Target, large ribosomal subunit protein uL18 from Campylobacterales (possibly a single domain of it): MSGTAEKPRVSIFKSNKYISAQAINDVEGRTLAAVSSQTMGLGGNKEGAVKVAAEFASKLKAAGIETVVYDRNGYLYHGVVAAFADALRENGIKL

Starting binder, a nanobody (VHH): EVQLVESGGGLVQAGGSLRLSCAASGRTSSLYLMGWFRQAPGKERTFVARIKLSNGSTYYADSVKGRFTISRDNAKNTVYLQMNSLKPEDTAIYYCAALDRGATNLDFQYWGQGTQVTVSS

The predicted pose of the binder on its target:
Amino acid sequence: MSGTAEKPRVSIFKSNKYISAQAINDVEGRTLAAVSSQTMGLGGNKEGAVKVAAEFASKLKAAGIETVVYDRNGYLYHGVVAAFADALRENGIKL
Amino acid sequence: EVQLVESGGGLVQAGGSLRLSCAASGRTSSLYLMGWFRQAPGKERTFVARIKLSNGSTYYADSVKGRFTISRDNAKNTVYLQMNSLKPEDTAIYYCAALDRGATNLDFQYWGQGTQVTVSS
Repeated sequence: MSGTAEKPRVSIFKSNKYISAQAINDVEGRTLAAVSSQTMGLGGNKEGAVKVAAEFASKLKAAGIETVVYDRNGYLYHGVVAAFADALRENGIKL
Repeated sequence: EVQLVESGGGLVQAGGSLRLSCAASGRTSSLYLMGWFRQAPGKERTFVARIKLSNGSTYYADSVKGRFTISRDNAKNTVYLQMNSLKPEDTAIYYCAALDRGATNLDFQYWGQGTQVTVSS
């Protein structure tokens, strides 16, 4: 699973308290953008994930990114991980 | 280096219109996006609109969608922001910004000096 500048890899991380994500250009080994529920004053639950994803989608779209590769980072696709992905889709990101 | 110069700001009554221009000069061949941000007094700079230089694709902040239109001159490195149905909350310094294809992240790299837009009630 590999991201580029035009189709970056969105890698999710969750902890007991927080959820965060990065958009990664694996070709150049660079993090293009990042977002965290902690810096937004939100929890790592489904509600927090939806809000974090909406903010992240806005960043991506403002920078011309409309399609990403979603990296669940080994997590199962349900709960908070699914809520984040669904919220990205609802905010116009193809994954 | 890329230089961005805004023009077209001013004082306008609510409900009025203004058209902002941004001329890009210098090493512009690598620019990917151009767009507009604004900063109201005491607030953080916020995204307004951007246009992809390759295909003209646009994207707008929700607060301006339907009222503002970003466009470009295909023959020039100039973008425009047509602002209609202006409201007092649109009062801000408007900054032109550009993102280079070679950028290390998604933050816009080049910024103009800004042009003041004041919307009176």

The site centres on the end of a target helix (K61, A62, A63) and the loop after it (G64, I65, E66), beside a strand carrying R30 and L32. Residues are numbered sequentially along each chain, not by an antibody scheme. Nothing here has been assayed: all structures and effects on binding are a model's predictions. Each mutant is built on the baseline, the best design so far, and compared with it.

The Y32E/F108V mutant is predicted to show weaker binding than the starting design. Y32 in CDR1 hydrogen-bonds to the backbone of target G64, and F108 in CDR3 grazes target A62. The mutant has no reliable pose. Both replacements are shorter and may fall short of the target, but their effects can't be separated.

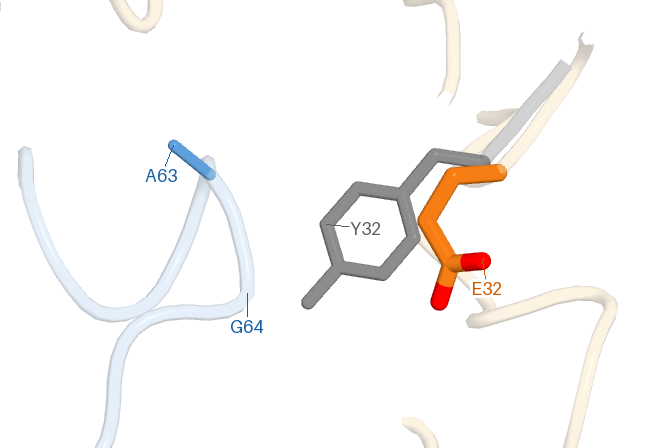
Y32E laid onto the baseline's pose near target A63 and G64, with the old side chain gray, the new one orange and target residues blue. In every panel, a dashed line is a polar contact in that particular model; a bond that most other predictions lack is treated as absent in the text.

K52R/N105Y is worth a look, because it is predicted to impair binding. K52 in CDR2 hydrogen-bonds to the backbone of target G64, while N105 in CDR3 rests against target L32. Either larger replacement might crowd the interface, though the mutant's placement is too uncertain to tell.

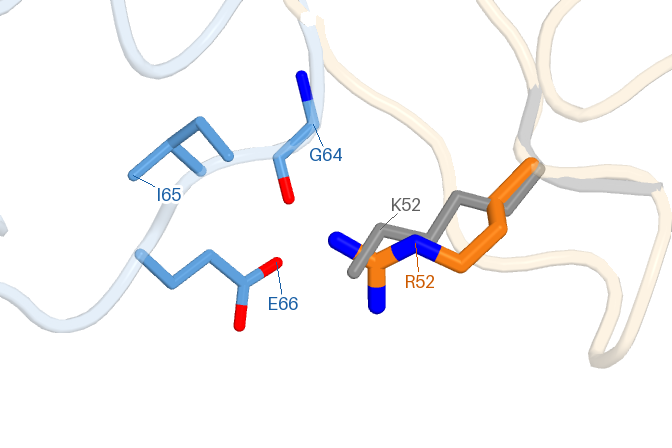
K52R laid onto the baseline's pose near target G64, I65 and E66.

Adding F108Y to the binder should make predicted binding tighter. Phenylalanine only brushes target A62, whereas tyrosine hydrogen-bonds to its backbone. Carbonyls at the end of a helix often lack partners, which probably explains why a hydroxyl suits this spot. F108Y joins the baseline.

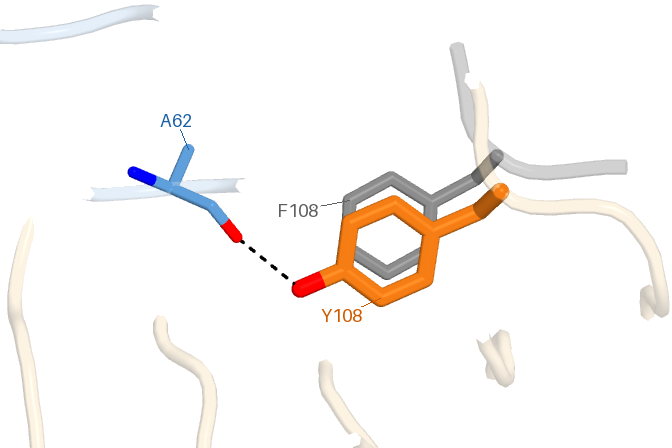
F108Y beside target A62.

Let's talk about K52Y. It is expected to hurt binding badly. In this baseline, K52 both hydrogen-bonds to target G64 and forms a salt bridge with target E66. The mutant finds no convincing pose, plausibly because a rigid, neutral ring can't stand in for a flexible, positive side chain.

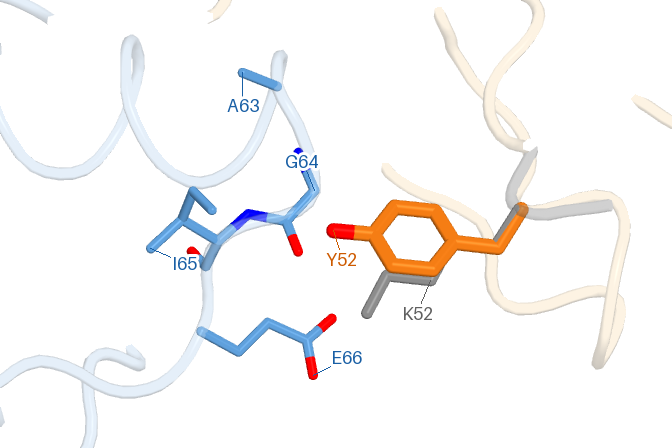
K52Y laid onto the baseline's pose near target A63 through E66.

Carrying S57K/G102R/T104D, the binder is predicted to bind far worse than the baseline. S57 in CDR2 skims target E66. In CDR3, G102 has no lasting contact and T104 leans on target R30. The new charges at 57 and 104 look complementary to those neighbours, yet no dependable pose emerges, so the contacts don't explain the loss.

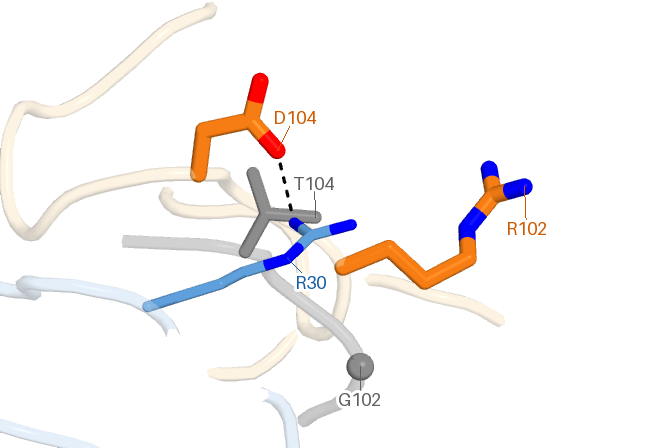
T104D and G102R, with target R30.

The S57K/L99R/G102R mutant is predicted to show stronger binding than the baseline. K57 lies against target E66 and forms a salt bridge with it. R99 in CDR3 keeps leucine's contact with target A63 and adds a hydrogen bond to its backbone, while R102 makes no persistent contact. The new polar bonds are a likely reason, though no edit is isolated. All three carry forward.

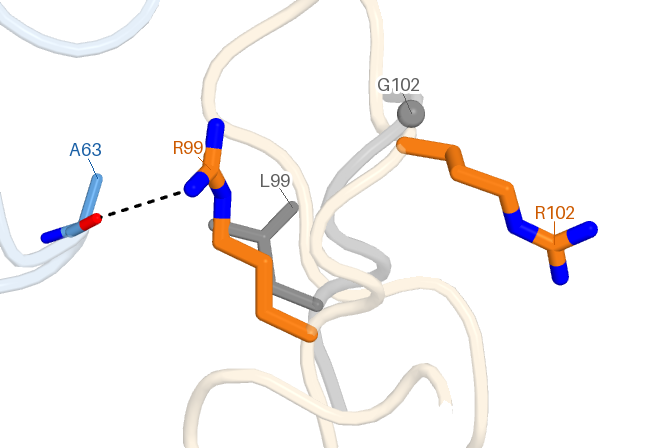
L99R and G102R, with target A63.

R99M/T104K/L106F merits a look, because it sharply impairs modelled binding. Methionine can't make the R99 side chain's hydrogen bond to target A63, and K104 would put a positive charge near target R30. L106 in CDR3 nestles among target L32, A33, L60 and A63, where a ring may not fit. With the mutant's pose unresolved, any of these could matter.

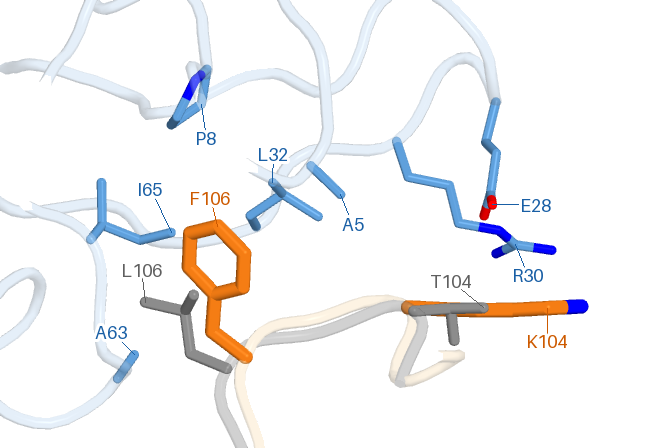
L106F and T104K, with target residues including R30, L32, A63 and I65.

Adding Y59Q should make predicted binding much weaker. Y59 in CDR2 lies across target K61 and A62, and this edit alone leaves the binder without a reliable pose. The broad ring probably covers the helix surface in a way that a smaller, polar glutamine can't.

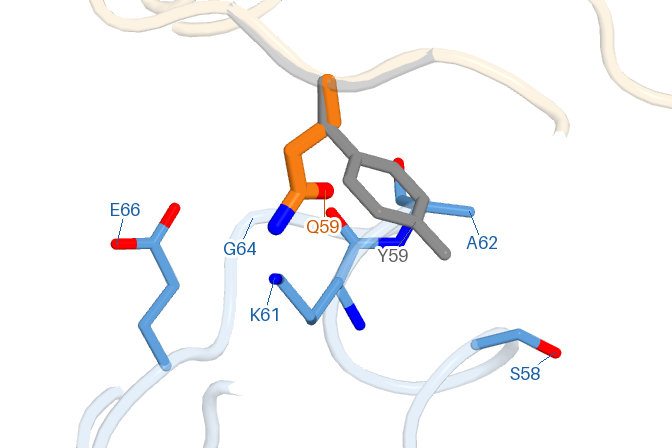
Y59Q laid onto the baseline's pose near target S58, K61 and A62.

Let's talk about K57L/T104M. It is predicted to help binding. L57 gives up the salt bridge and only grazes target E66, while M104 rests on target R30 as threonine did. Methionine may suit the nonpolar stem of that arginine, but the contacts don't clearly account for the gain. Both edits enter the baseline.

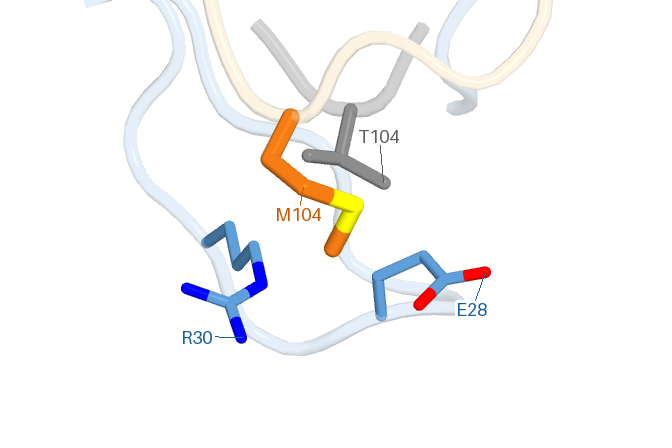
T104M beside target E28 and R30.

Carrying R50S/L57I/Y59L, the binder is expected to bind far worse than the baseline. R50 in CDR2 hydrogen-bonds to the backbone of target K61, touches target A62 and pairs with target E66. Serine is probably too short for these jobs and has no charge. The Y59 ring goes too, and the light contact at 57 may change, so the unsettled pose can't be traced to one edit.

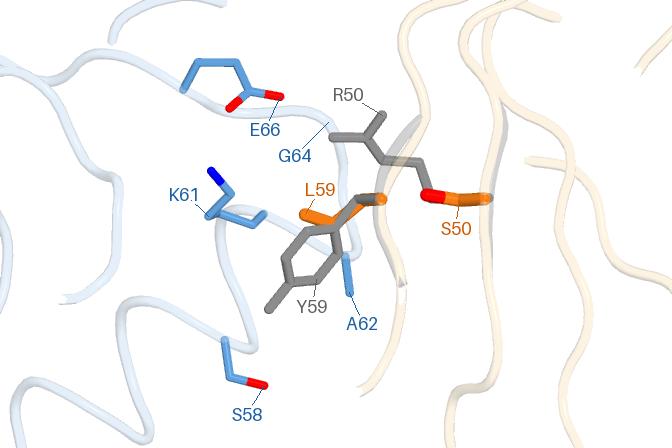
Y59L and R50S laid onto the baseline's pose near target K61, A62 and E66.

The Y59A/L106Y mutant is expected to show much weaker binding than the baseline. Alanine removes the ring that covers target K61 and A62, and tyrosine brings bulk and a hydroxyl to the nonpolar patch around target L32. Either could be why the mutant can't be placed with confidence.

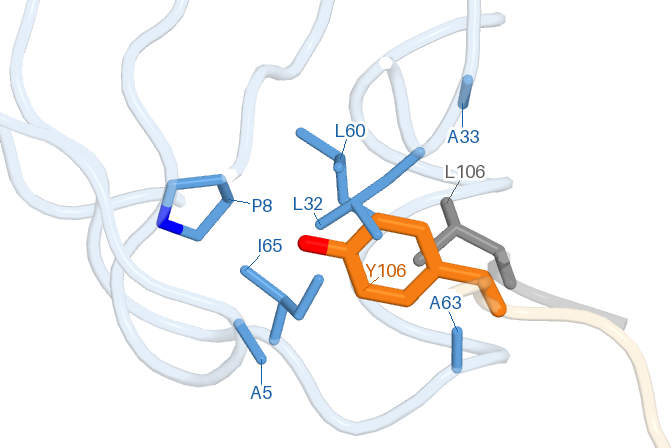
L106Y laid onto the baseline's pose near target L32, A33, L60, A63 and I65.

Y59V/L106I is worth a look, because it is predicted to impair binding severely. Both replacements are hydrophobic, yet no trustworthy pose results. Valine may cover too little of target K61 and A62, and isoleucine, which branches nearer the backbone than leucine, may sit poorly between target L32 and A63.

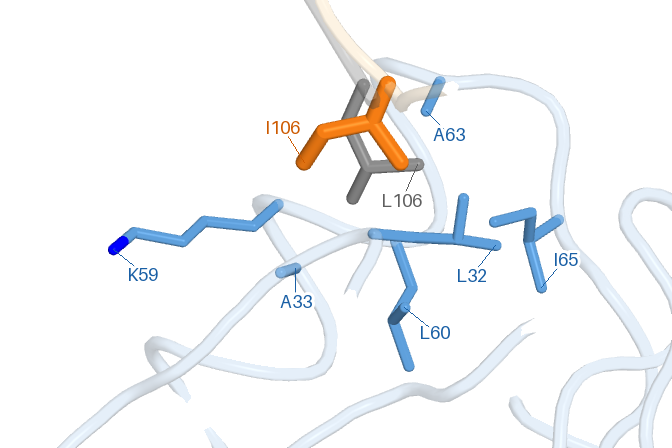
L106I among target L32, A33, L60, A63 and I65.

Adding R50Q/N105M/L106Y should make modelled binding far weaker. Neutral glutamine can't keep the salt bridge from R50 to target E66, and tyrosine again replaces the well-packed L106. N105 only skims target L32 by now, so it seems a less likely cause, but the mutant has no clear pose to confirm that.

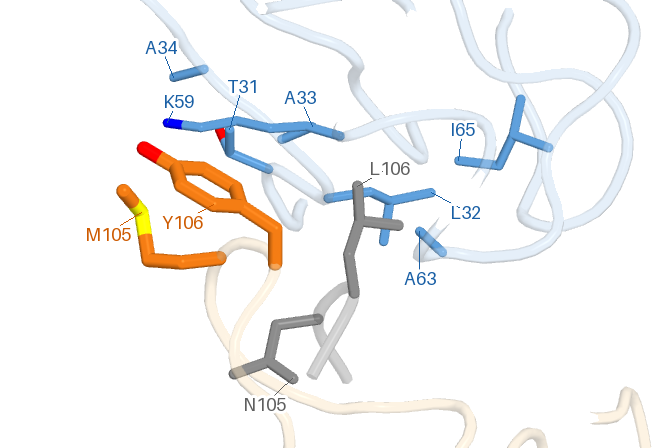
L106Y and N105M, with target residues including T31, L32, A33 and A63.

Let's talk about K52T/Y108I. It is expected to hurt binding greatly. K52 and Y108 hydrogen-bond to the target backbone at G64 and A62, respectively. Threonine probably can't reach as far as lysine, and isoleucine has no hydroxyl, which may be why the mutant's placement is uncertain.

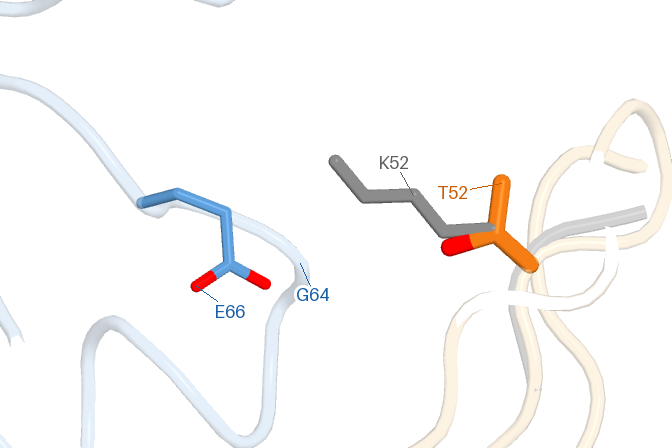
K52T laid onto the baseline's pose near target G64 and E66.

Carrying M104D, the binder is predicted to bind better than the baseline. D104 still lies against target R30, whose charge may suit it, although no salt bridge appears. Elsewhere, binder A103 gains a backbone hydrogen bond to target N25 and contact with target E28, K52 settles against target E66, and L106 loses touch with target L60. This suggests a small shift in CDR3. Aspartate here is also part of the much poorer S57K/G102R/T104D mutant, so its value may depend on binder positions 57 and 99, which now differ. M104D is kept.

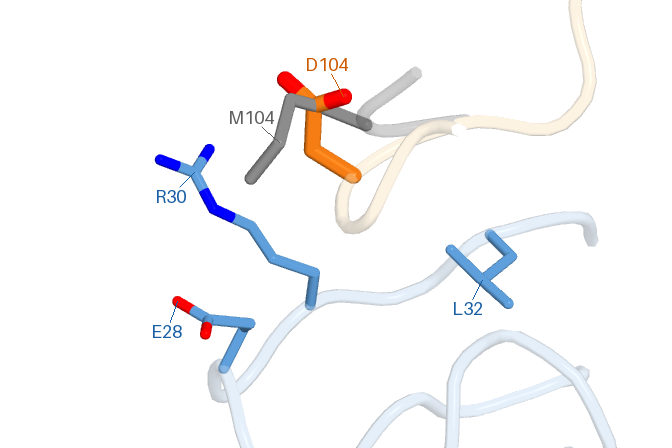
M104D beside target E28, R30 and L32.

The L33F/Y59F mutant is predicted to show far weaker binding than the baseline. L33 in CDR1 fits against target A63 and G64, where phenylalanine may be too large. Y59F keeps the ring that covers target K61 and A62 but drops its hydroxyl. No reliable pose is found, and either edit could be responsible.

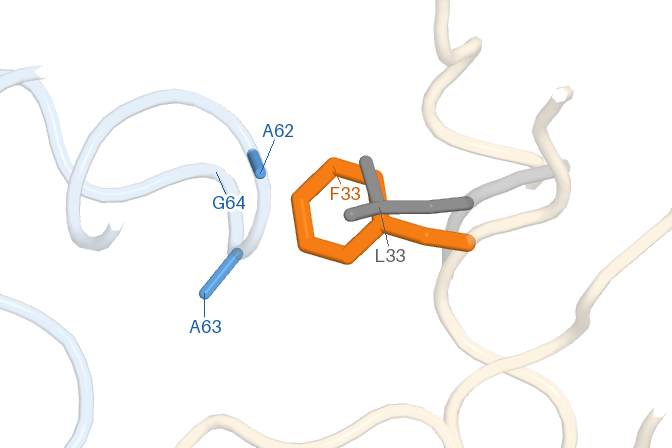
L33F beside target A62, A63 and G64.

The best design overall is S57L/L99R/G102R/T104D/F108Y, which has a confidently modelled interface and is predicted to bind far better than the start: EVQLVESGGGLVQAGGSLRLSCAASGRTSSLYLMGWFRQAPGKERTFVARIKLSNGLTYYADSVKGRFTISRDNAKNTVYLQMNSLKPEDTAIYYCAARDRRADNLDYQYWGQGTQVTVSS

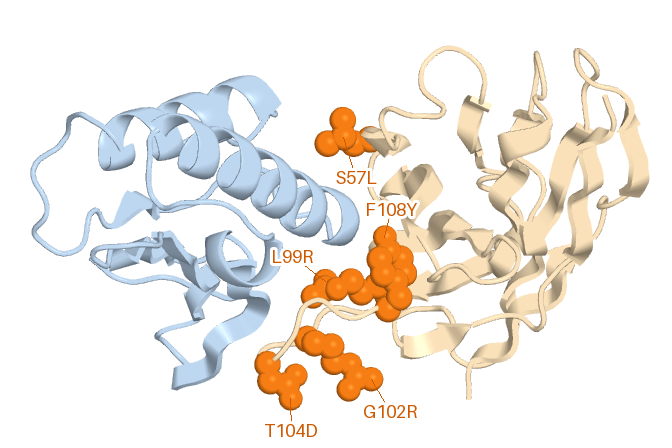
The whole final complex, with the target pale blue, the binder pale orange and side chains that differ from the start as orange spheres.

The predictions favor a binder that surrounds the end of the target helix with hydrogen bonds to its backbone: R50 to target K61, Y108 to target A62, and Y32 and K52 to target G64. Long, positive side chains at binder positions 50 and 52 also pair with target E66. Packing comes from binder L33, F47 and Y59 around the helix end, and from L106 against target L32, A63 and I65. Single edits support lysine at 52 and tyrosine at 59 and 108. The case for Y32, L33, R50 and L106 rests on contacts and combined edits, and F47 is untested.

The edge of the interface allows more change. In the final setting, the predictions prefer aspartate to methionine at binder position 104, beside target R30, with binder A103 reaching target N25 and E28 and binder R101 forming a salt bridge with target E6. Position 57 needs no positive charge. R99 and R102 arrive in a favorable combination, but neither has a steady contact in the final complex. The changes to avoid are shortening or neutralizing binder R50 and K52, replacing the tyrosines at 32, 59 and 108, and enlarging or reshaping the leucines at 33 and 106: every mutant that includes one is predicted to bind more weakly.